The target is a PqqD family protein from Bacillota.

Target sequence: MIDISFKEYPDISKAGGAGKLSDKELAVKMEEAGYQFNNSCIYRSKPHYIMREIAGESILVSVGDGVADFCGIVKLNASAKVIWNTLQNGATKEDLIQVLADAFHIPEEQAKSDIEKALELLAQKRMIVCE

Starting nanobody, numbered sequentially along the chain: QVQLQESGGGLVQAGGSLRLSCTVSGRGIYVRPIGWFRQAAGKGREFVAAMRWINGKTYHTDSVKGRFTISKDSAKNTMYLQMNSLKPEDTAVYYCAHSEKSKGPDSEEFYPNWGQGTQVTVSS

Computed backbone of the complex, before any changes:
Amino acid sequence: MIDISFKEYPDISKAGGAGKLSDKELAVKMEEAGYQFNNSCIYRSKPHYIMREIAGESILVSVGDGVADFCGIVKLNASAKVIWNTLQNGATKEDLIQVLADAFHIPEEQAKSDIEKALELLAQKRMIVCE
Amino acid sequence: QVQLQESGGGLVQAGGSLRLSCTVSGRGIYVRPIGWFRQAAGKGREFVAAMRWINGKTYHTDSVKGRFTISKDSAKNTMYLQMNSLKPEDTAVYYCAHSEKSKGPDSEEFYPNWGQGTQVTVSS
Repeated sequence: MIDISFKEYPDISKAGGAGKLSDKELAVKMEEAGYQFNNSCIYRSKPHYIMREIAGESILVSVGDGVADFCGIVKLNASAKVIWNTLQNGATKEDLIQVLADAFHIPEEQAKSDIEKALELLAQKRMIVCE
Repeated sequence: QVQLQESGGGLVQAGGSLRLSCTVSGRGIYVRPIGWFRQAAGKGREFVAAMRWINGKTYHTDSVKGRFTISKDSAKNTMYLQMNSLKPEDTAVYYCAHSEKSKGPDSEEFYPNWGQGTQVTVSS
């Protein structure tokens, strides 16, 4: 479904016409006028999963009769566990990147790649929301 | 919207110990750093230590490493700074603050939310 929303930005037309701005320049002008891009949303885990520690493994188990979108068992490695725990508190993508990079002493570029992959996988299973 | 309240300051002899407390309230306080800064008379504020609440990751400036330990009590929403082997140069007003950025836990400019401070005086 296509969703089109209109917001008034009276000052944006004063920048010499939006058609002459690069994507970067236009994004800056939109932010100055109060627009918030979706890349700043807060990701949060859905509540129907309980983490269990069994034989040294971290496992998410769906709970509640028919309530969870994904019903089953999810095995989490150490990195995925850190991500899931942070998601339970709500976090932006940048928050997740910093928490992961700090926890494992890895470069931000690697943490960004890992976070984007984790968010895609969890969203595909409808285990998280973007608020 | 974030509120921070320090306590536990006082007068202590060199070589002594003191524990500061910071009670934190507000939304979204657990993922971004909560830090301790200090300001000696006539000087700028300097970074001391910080913690990311959600995973307990800690950061310390070099001059306090090994002497100061940061910890938390989640039931009380309280962060602690345990200060051991205190020196006269540790004398300052100590501030608790909450960052608006996930990056740069030692960067004062990223902290818009501050407590009122608590005085620590270390006598020789």

All structures, and all judgments of whether a change helps binding, are computed rather than measured.

## Trial 1: V31I+K103R

In terms of predicted binding, V31I+K103R is neither a gain nor a loss relative to the starting design, which remains the baseline. In CDR1, the binder's V31 rests against target T86 and D95, and the larger isoleucine also reaches N89 and A91. In CDR3, arginine keeps the lysine's contact with target Q98 but loses its salt bridge to target E108. The two effects may cancel, or both may be small.

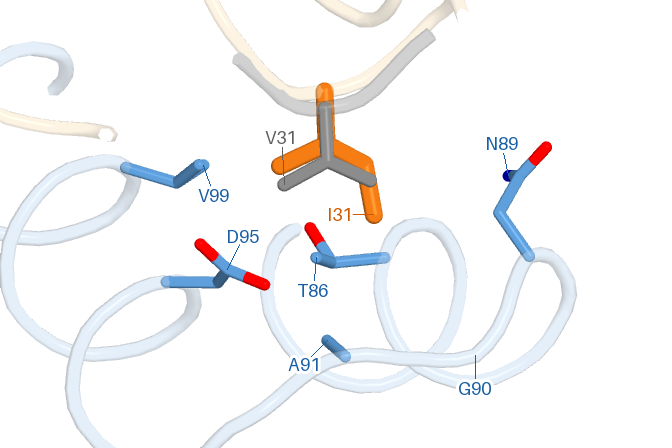
V31I, with the old side chain in gray, the new one in orange, and target residues including T86, N89, A91 and D95 in blue. Dashes in these pictures mark polar contacts in a single prediction; the text counts only contacts that most of the models share.

## Trial 2: G56D+E100G

What G56D+E100G does is leave predicted binding about where it was. The binder gains a carboxylate in CDR2 and loses one in CDR3, but neither position has a steady contact with the target before or after. The baseline is unchanged.

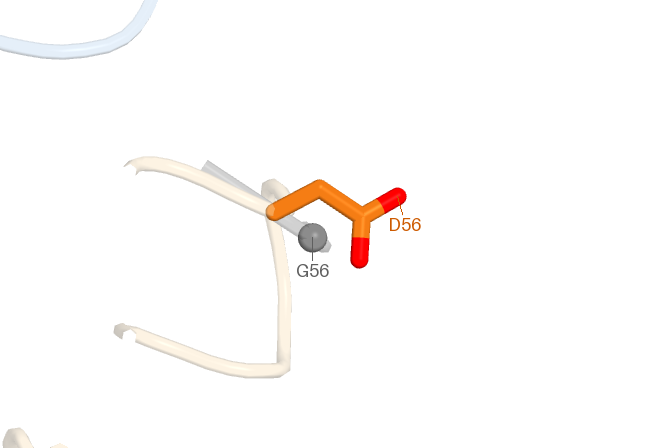
G56D, with no target residue close enough to draw.

## Trial 3: I29V+N55I+G56D

Following I29V+N55I+G56D, the complex shows improved binding in the model, and all three substitutions enter the baseline. In CDR2, N55 only grazes target V99 and A103, whereas isoleucine settles against target V82, D102 and A103. Binder positions 29 and 56 make no steady contact. Elsewhere on the binder, V31 now meets target N89, R52 packs against target D102, and K57 hydrogen-bonds to that residue's backbone.

A hydrophobic side chain suits a patch of valine and alanine better than an amide does. That makes N55I the likeliest contributor, although it is not tested alone.

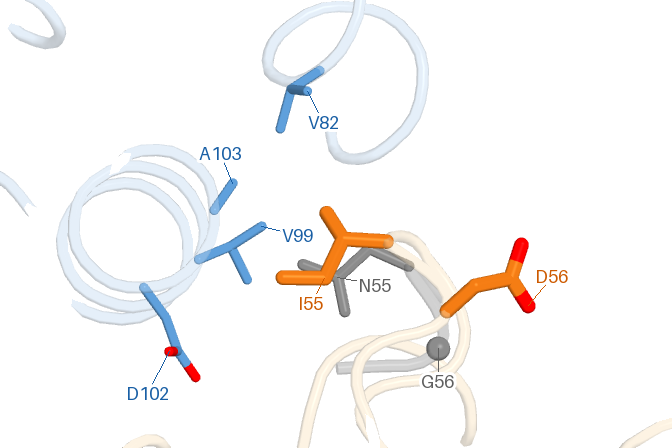
N55I and G56D, shown with target V82, V99, D102 and A103.

## Trial 4: S102N

The S102N variant is predicted to associate with the target far less readily than the baseline, and is dropped. The binder's S102, in CDR3, hydrogen-bonds to target D95 and lies against Q98. Asparagine can also donate hydrogen bonds, but its larger amide may not fit where the hydroxyl does. The variant cannot be placed reliably on the target, so its contacts are unknown.

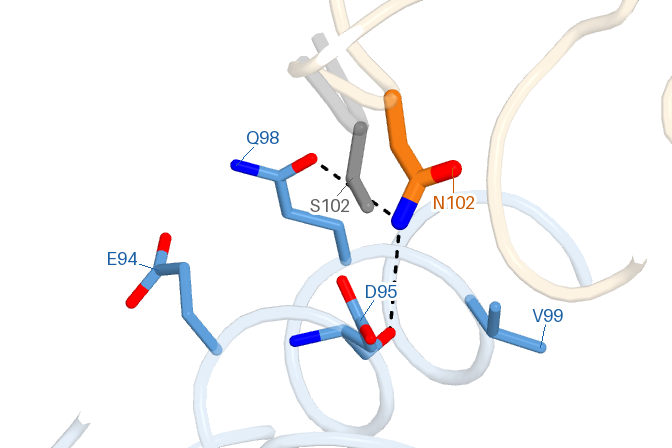
S102N beside target E94, D95, Q98 and V99.

## Trial 5: I54S+K103H

For predicted binding, I54S+K103H is a large step backward, and the baseline stays. The binder's I54, in CDR2, only brushes target N85, T86 and N89, while its K103 contacts target Q98 and pairs with target E108. No dependable bound structure emerges for the variant. Serine removes hydrophobic surface, and histidine is shorter than lysine and mostly uncharged, so either could be responsible.

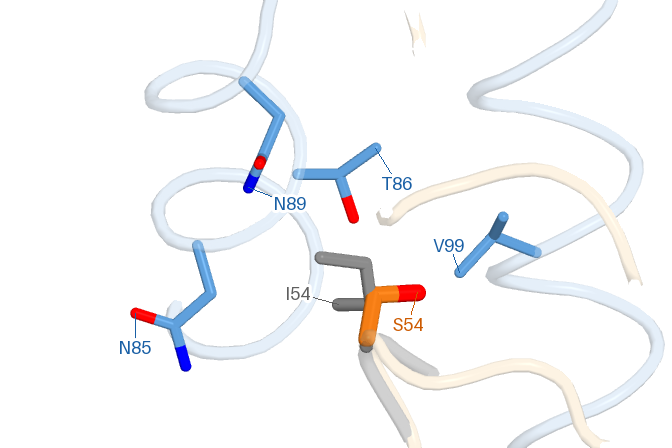
I54S laid onto the earlier design's pose, near target N85, T86, N89 and V99.

## Trial 6: S102Y+K103R

The effect of S102Y+K103R is to reduce predicted binding, so neither substitution is kept. The variant's position on the target is uncertain. A tyrosine ring may crowd the spot where serine bonds to target D95, and in trial 1 arginine did not preserve the salt bridge to target E108. Their separate costs cannot be told apart here.

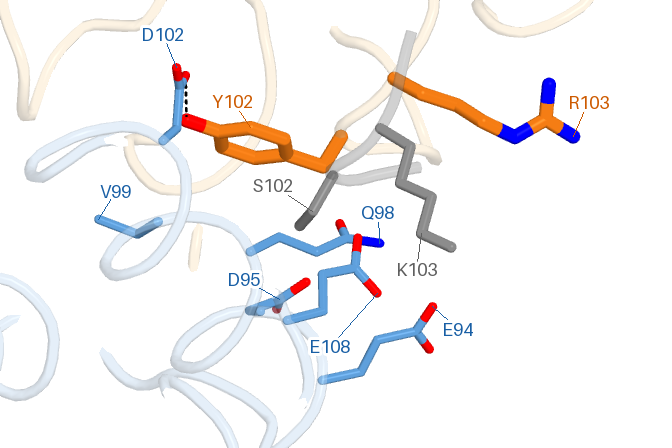
S102Y and K103R, with target residues including D95, Q98 and E108.

## Trial 7: S102E

After S102E, modelled binding is severely impaired, and the baseline keeps its serine. There is no reliable complex to inspect, but glutamate would replace a hydrogen-bond donor with a negative charge near target E94 and D95. Repulsion is probably only part of the explanation, since neutral asparagine also fares badly. What asparagine, tyrosine and glutamate share is that all are larger than serine.

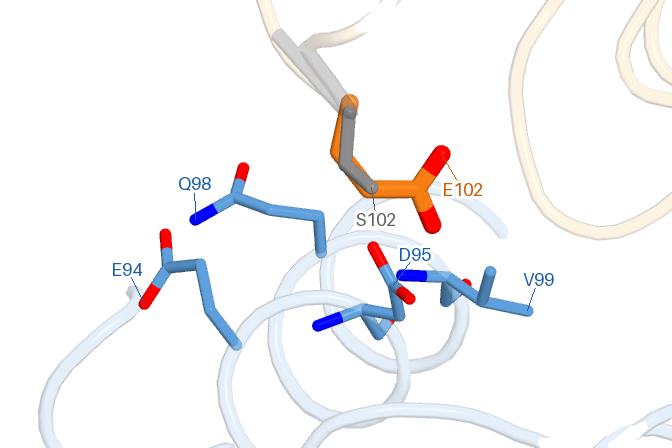
S102E laid onto the earlier design's pose, beside target E94, D95, Q98 and V99.

## Trial 8: V31P+I55L+F110Y

The V31P+I55L+F110Y variant is expected to bind less readily than the baseline and is set aside. Its bound arrangement is unresolved. Proline could distort CDR1 where valine meets target T86, N89 and D95, and leucine changes the shape presented to target V82, D102 and A103. The binder's F110, in CDR3, has no steady contact to lose, but none of the three can be singled out.

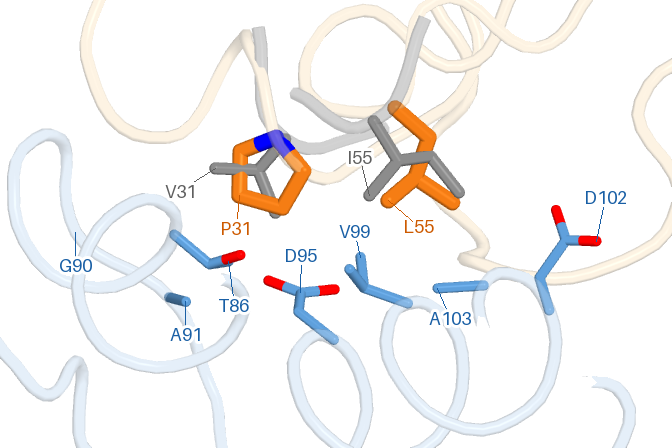
V31P and I55L, with target residues including T86, D95, D102 and A103.

## Trial 9: R32V

In computed binding, R32V falls far behind the baseline and is rejected. The binder's R32, in CDR1, forms a salt bridge with target D95, which a short, uncharged valine cannot do. The model finds no convincing placement for the variant, suggesting that this charge pair anchors the interface.

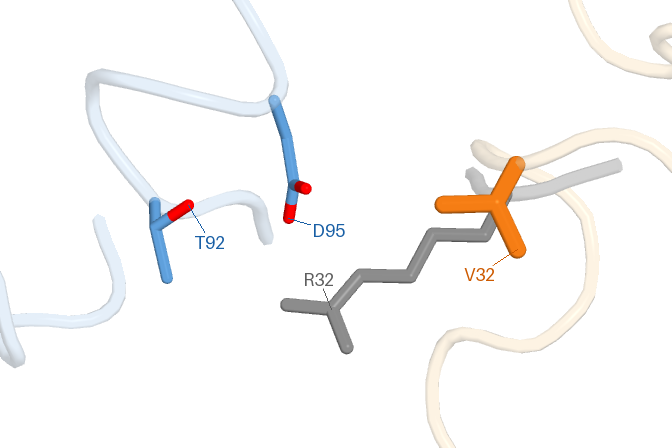
R32V near target T92 and D95.

## Trial 10: E100G+E108L

What E100G+E108L does is boost predicted binding, and the pair joins the baseline. Neither of these binder CDR3 positions touches the target steadily, before or after, although the binder's S102 gains a contact with target E94.

Removing two negative charges may ease the approach to an acidic surface, or the loop may settle differently, but the contacts do not decide the matter. E100G brings no gain alongside G56D in trial 2, so it cannot be assumed to help alone.

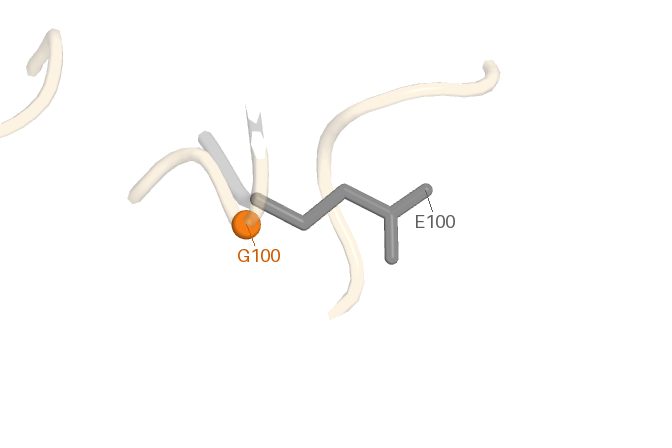
E100G, with no target residue near enough to show.

## Trial 11: R52A

Following R52A, the complex shows greatly weakened binding in the prediction, so arginine stays. The binder's R52, in CDR2, both lies against target D102 and forms a salt bridge with it. Alanine has neither the reach nor the charge for that role, which plausibly explains why no well-defined complex is found.

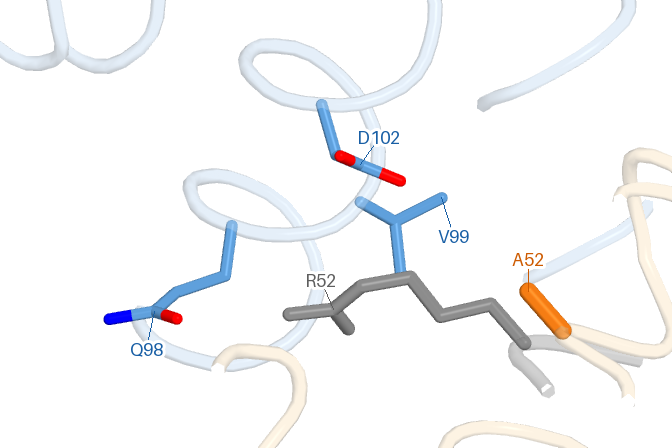
R52A near target Q98, V99 and D102.

## Trial 12: R52K+I54L

The R52K+I54L variant is predicted to associate far less readily than the baseline and is discarded. Its contacts cannot be assigned with confidence. Lysine retains the charge facing target D102 but lacks arginine's broad, hydrogen-bonding guanidinium group, so charge alone may be insufficient. However, leucine also reshapes the side chain next to target N85, T86 and N89, and could account for some or all of the loss.

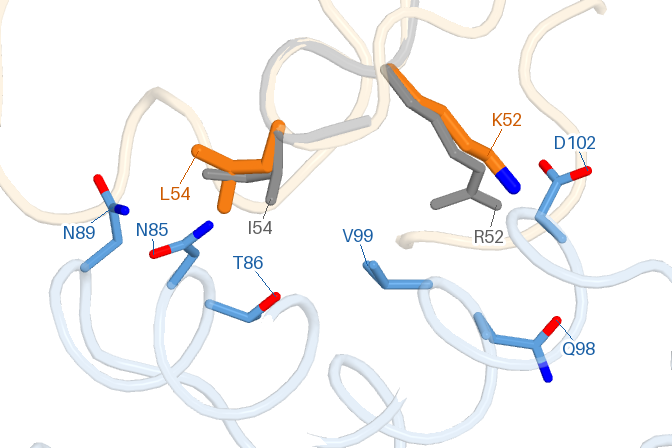
R52K and I54L laid onto the earlier design's pose, with target residues including N85, T86, N89 and D102.

## Trial 13: V31A

In terms of predicted binding, V31A is an improvement and becomes part of the baseline. Valine contacts target T86, N89 and D95, while alanine sits against A91 and D95. The backbones of binder G28 and V29 now hydrogen-bond with target N89, although binder K57 loses its bond to the backbone of target D102.

The smaller side chain seems to let CDR1 bring its main chain up to the target. Compare the isoleucine of trial 1, which adds side-chain contacts in a variant that gains nothing overall.

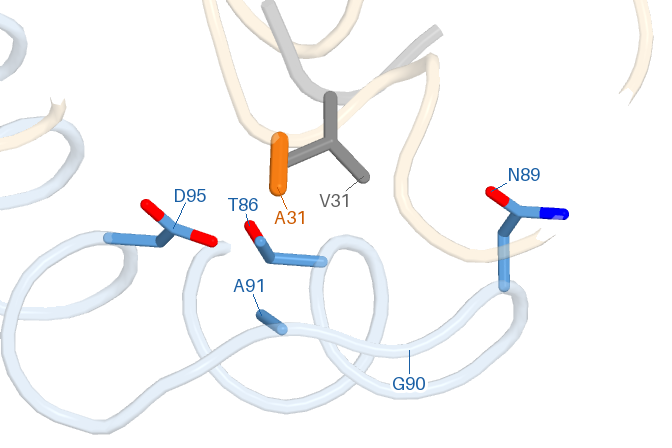
V31A among target T86, N89, G90, A91 and D95.

## Trial 14: G26N+G28N+K103L

The effect of G26N+G28N+K103L is to cut predicted binding sharply, and the baseline stands. Binder G26 lies at the fringe of target N89, and G28 bonds to that residue through its backbone. Adding side chains could disturb this close approach. Leucine, meanwhile, replaces the lysine resting on target Q98 and removes a positive charge near an acidic surface. Without a trustworthy structure, both explanations remain open.

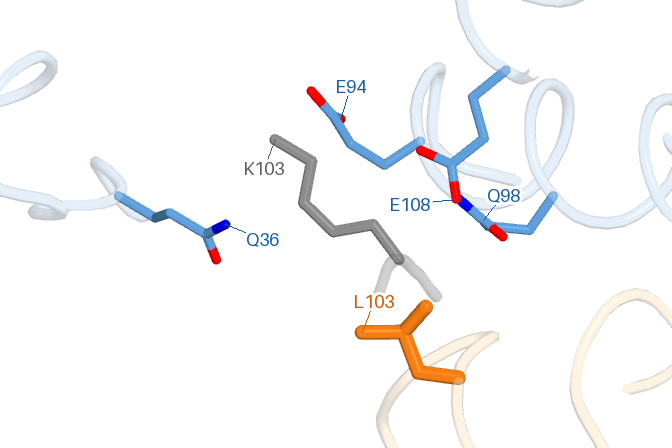
K103L laid onto the earlier design's pose, with target Q36, E94, Q98 and E108.

## Trial 15: D106Y+F110D

With D106Y+F110D, the complex shows better computed binding, and both substitutions are carried forward. An acidic and an aromatic side chain effectively trade places in CDR3, leaving the net charge unchanged. Neither position has a steady target contact in either design, so the contacts do not explain the gain.

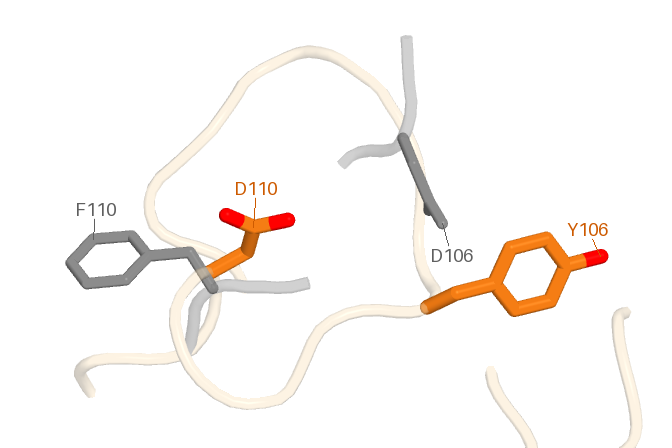
D106Y and F110D, with the old binder laid onto the new pose and no target residue close enough to draw.

## Trial 16: Y30F+I34L+S107I

The Y30F+I34L+S107I variant is predicted to bind about as readily as the baseline and is not adopted. In CDR1, phenylalanine lies against target N89 as tyrosine does, suggesting that the hydroxyl is dispensable. Binder positions 34 and 107 still make no steady contact. Binder R52 loses its contact with target V99, and binder K57 its salt bridge to target D102, with no evident net cost.

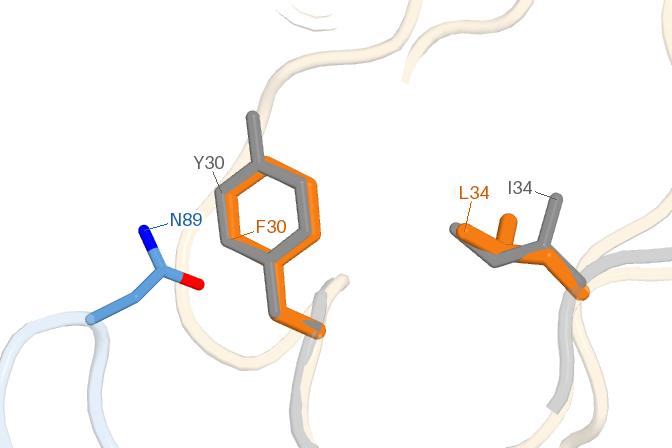
Y30F and I34L, shown with target N89.

## The resulting design

The best design is the baseline set in trial 15. It carries I29V+V31A+N55I+G56D+E100G+D106Y+E108L+F110D and is predicted to bind far better than the starting nanobody, through a confidently modelled interface.

Final sequence: QVQLQESGGGLVQAGGSLRLSCTVSGRGVYARPIGWFRQAAGKGREFVAAMRWIIDKTYHTDSVKGRFTISKDSAKNTMYLQMNSLKPEDTAVYYCAHSGKSKGPYSLEDYPNWGQGTQVTVSS

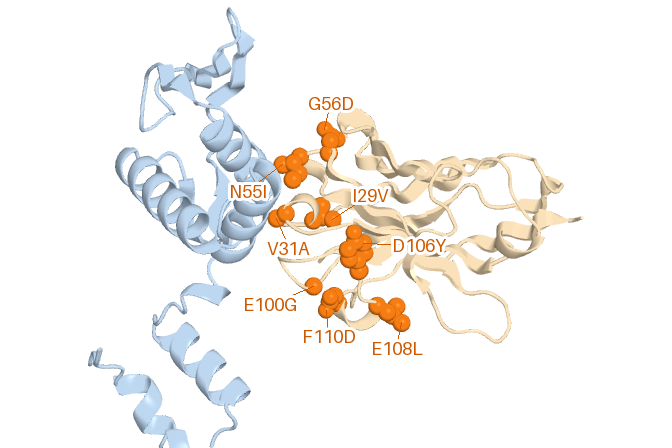
The whole final complex, with the target in pale blue, the binder in pale orange, and side chains that differ from the start as orange spheres.

## What this target wants

The predictions favor a binder that meets the target's acidic residues with positive charges and hydrogen-bond donors. The clearest requirements are arginine at binder position 32 for target D95, arginine at 52 for target D102, and a small serine at 102 that also bonds to target D95. In the final model, binder K57 and Y59 add bonds to target D102, binder K103 pairs with target E108, and binder R27 with target E131, though none of these is tested alone.

Around those anchors, shape appears to matter. The predictions favor isoleucine at binder position 55 against target V82 and A103, with I54 retained beside target N85 and T86. In CDR1 they favor a small alanine at 31, with G28 and an aromatic residue at 30 retained, as the loop's backbone bonds to target N89.

The changes to avoid are replacing either anchoring arginine and enlarging binder S102. Proline at 31, side chains on the CDR1 glycines, and replacements of I54 or K103 also call for caution, although that evidence comes from combined substitutions. CDR3 positions without steady target contacts remain worth varying, since predicted binding can improve there too.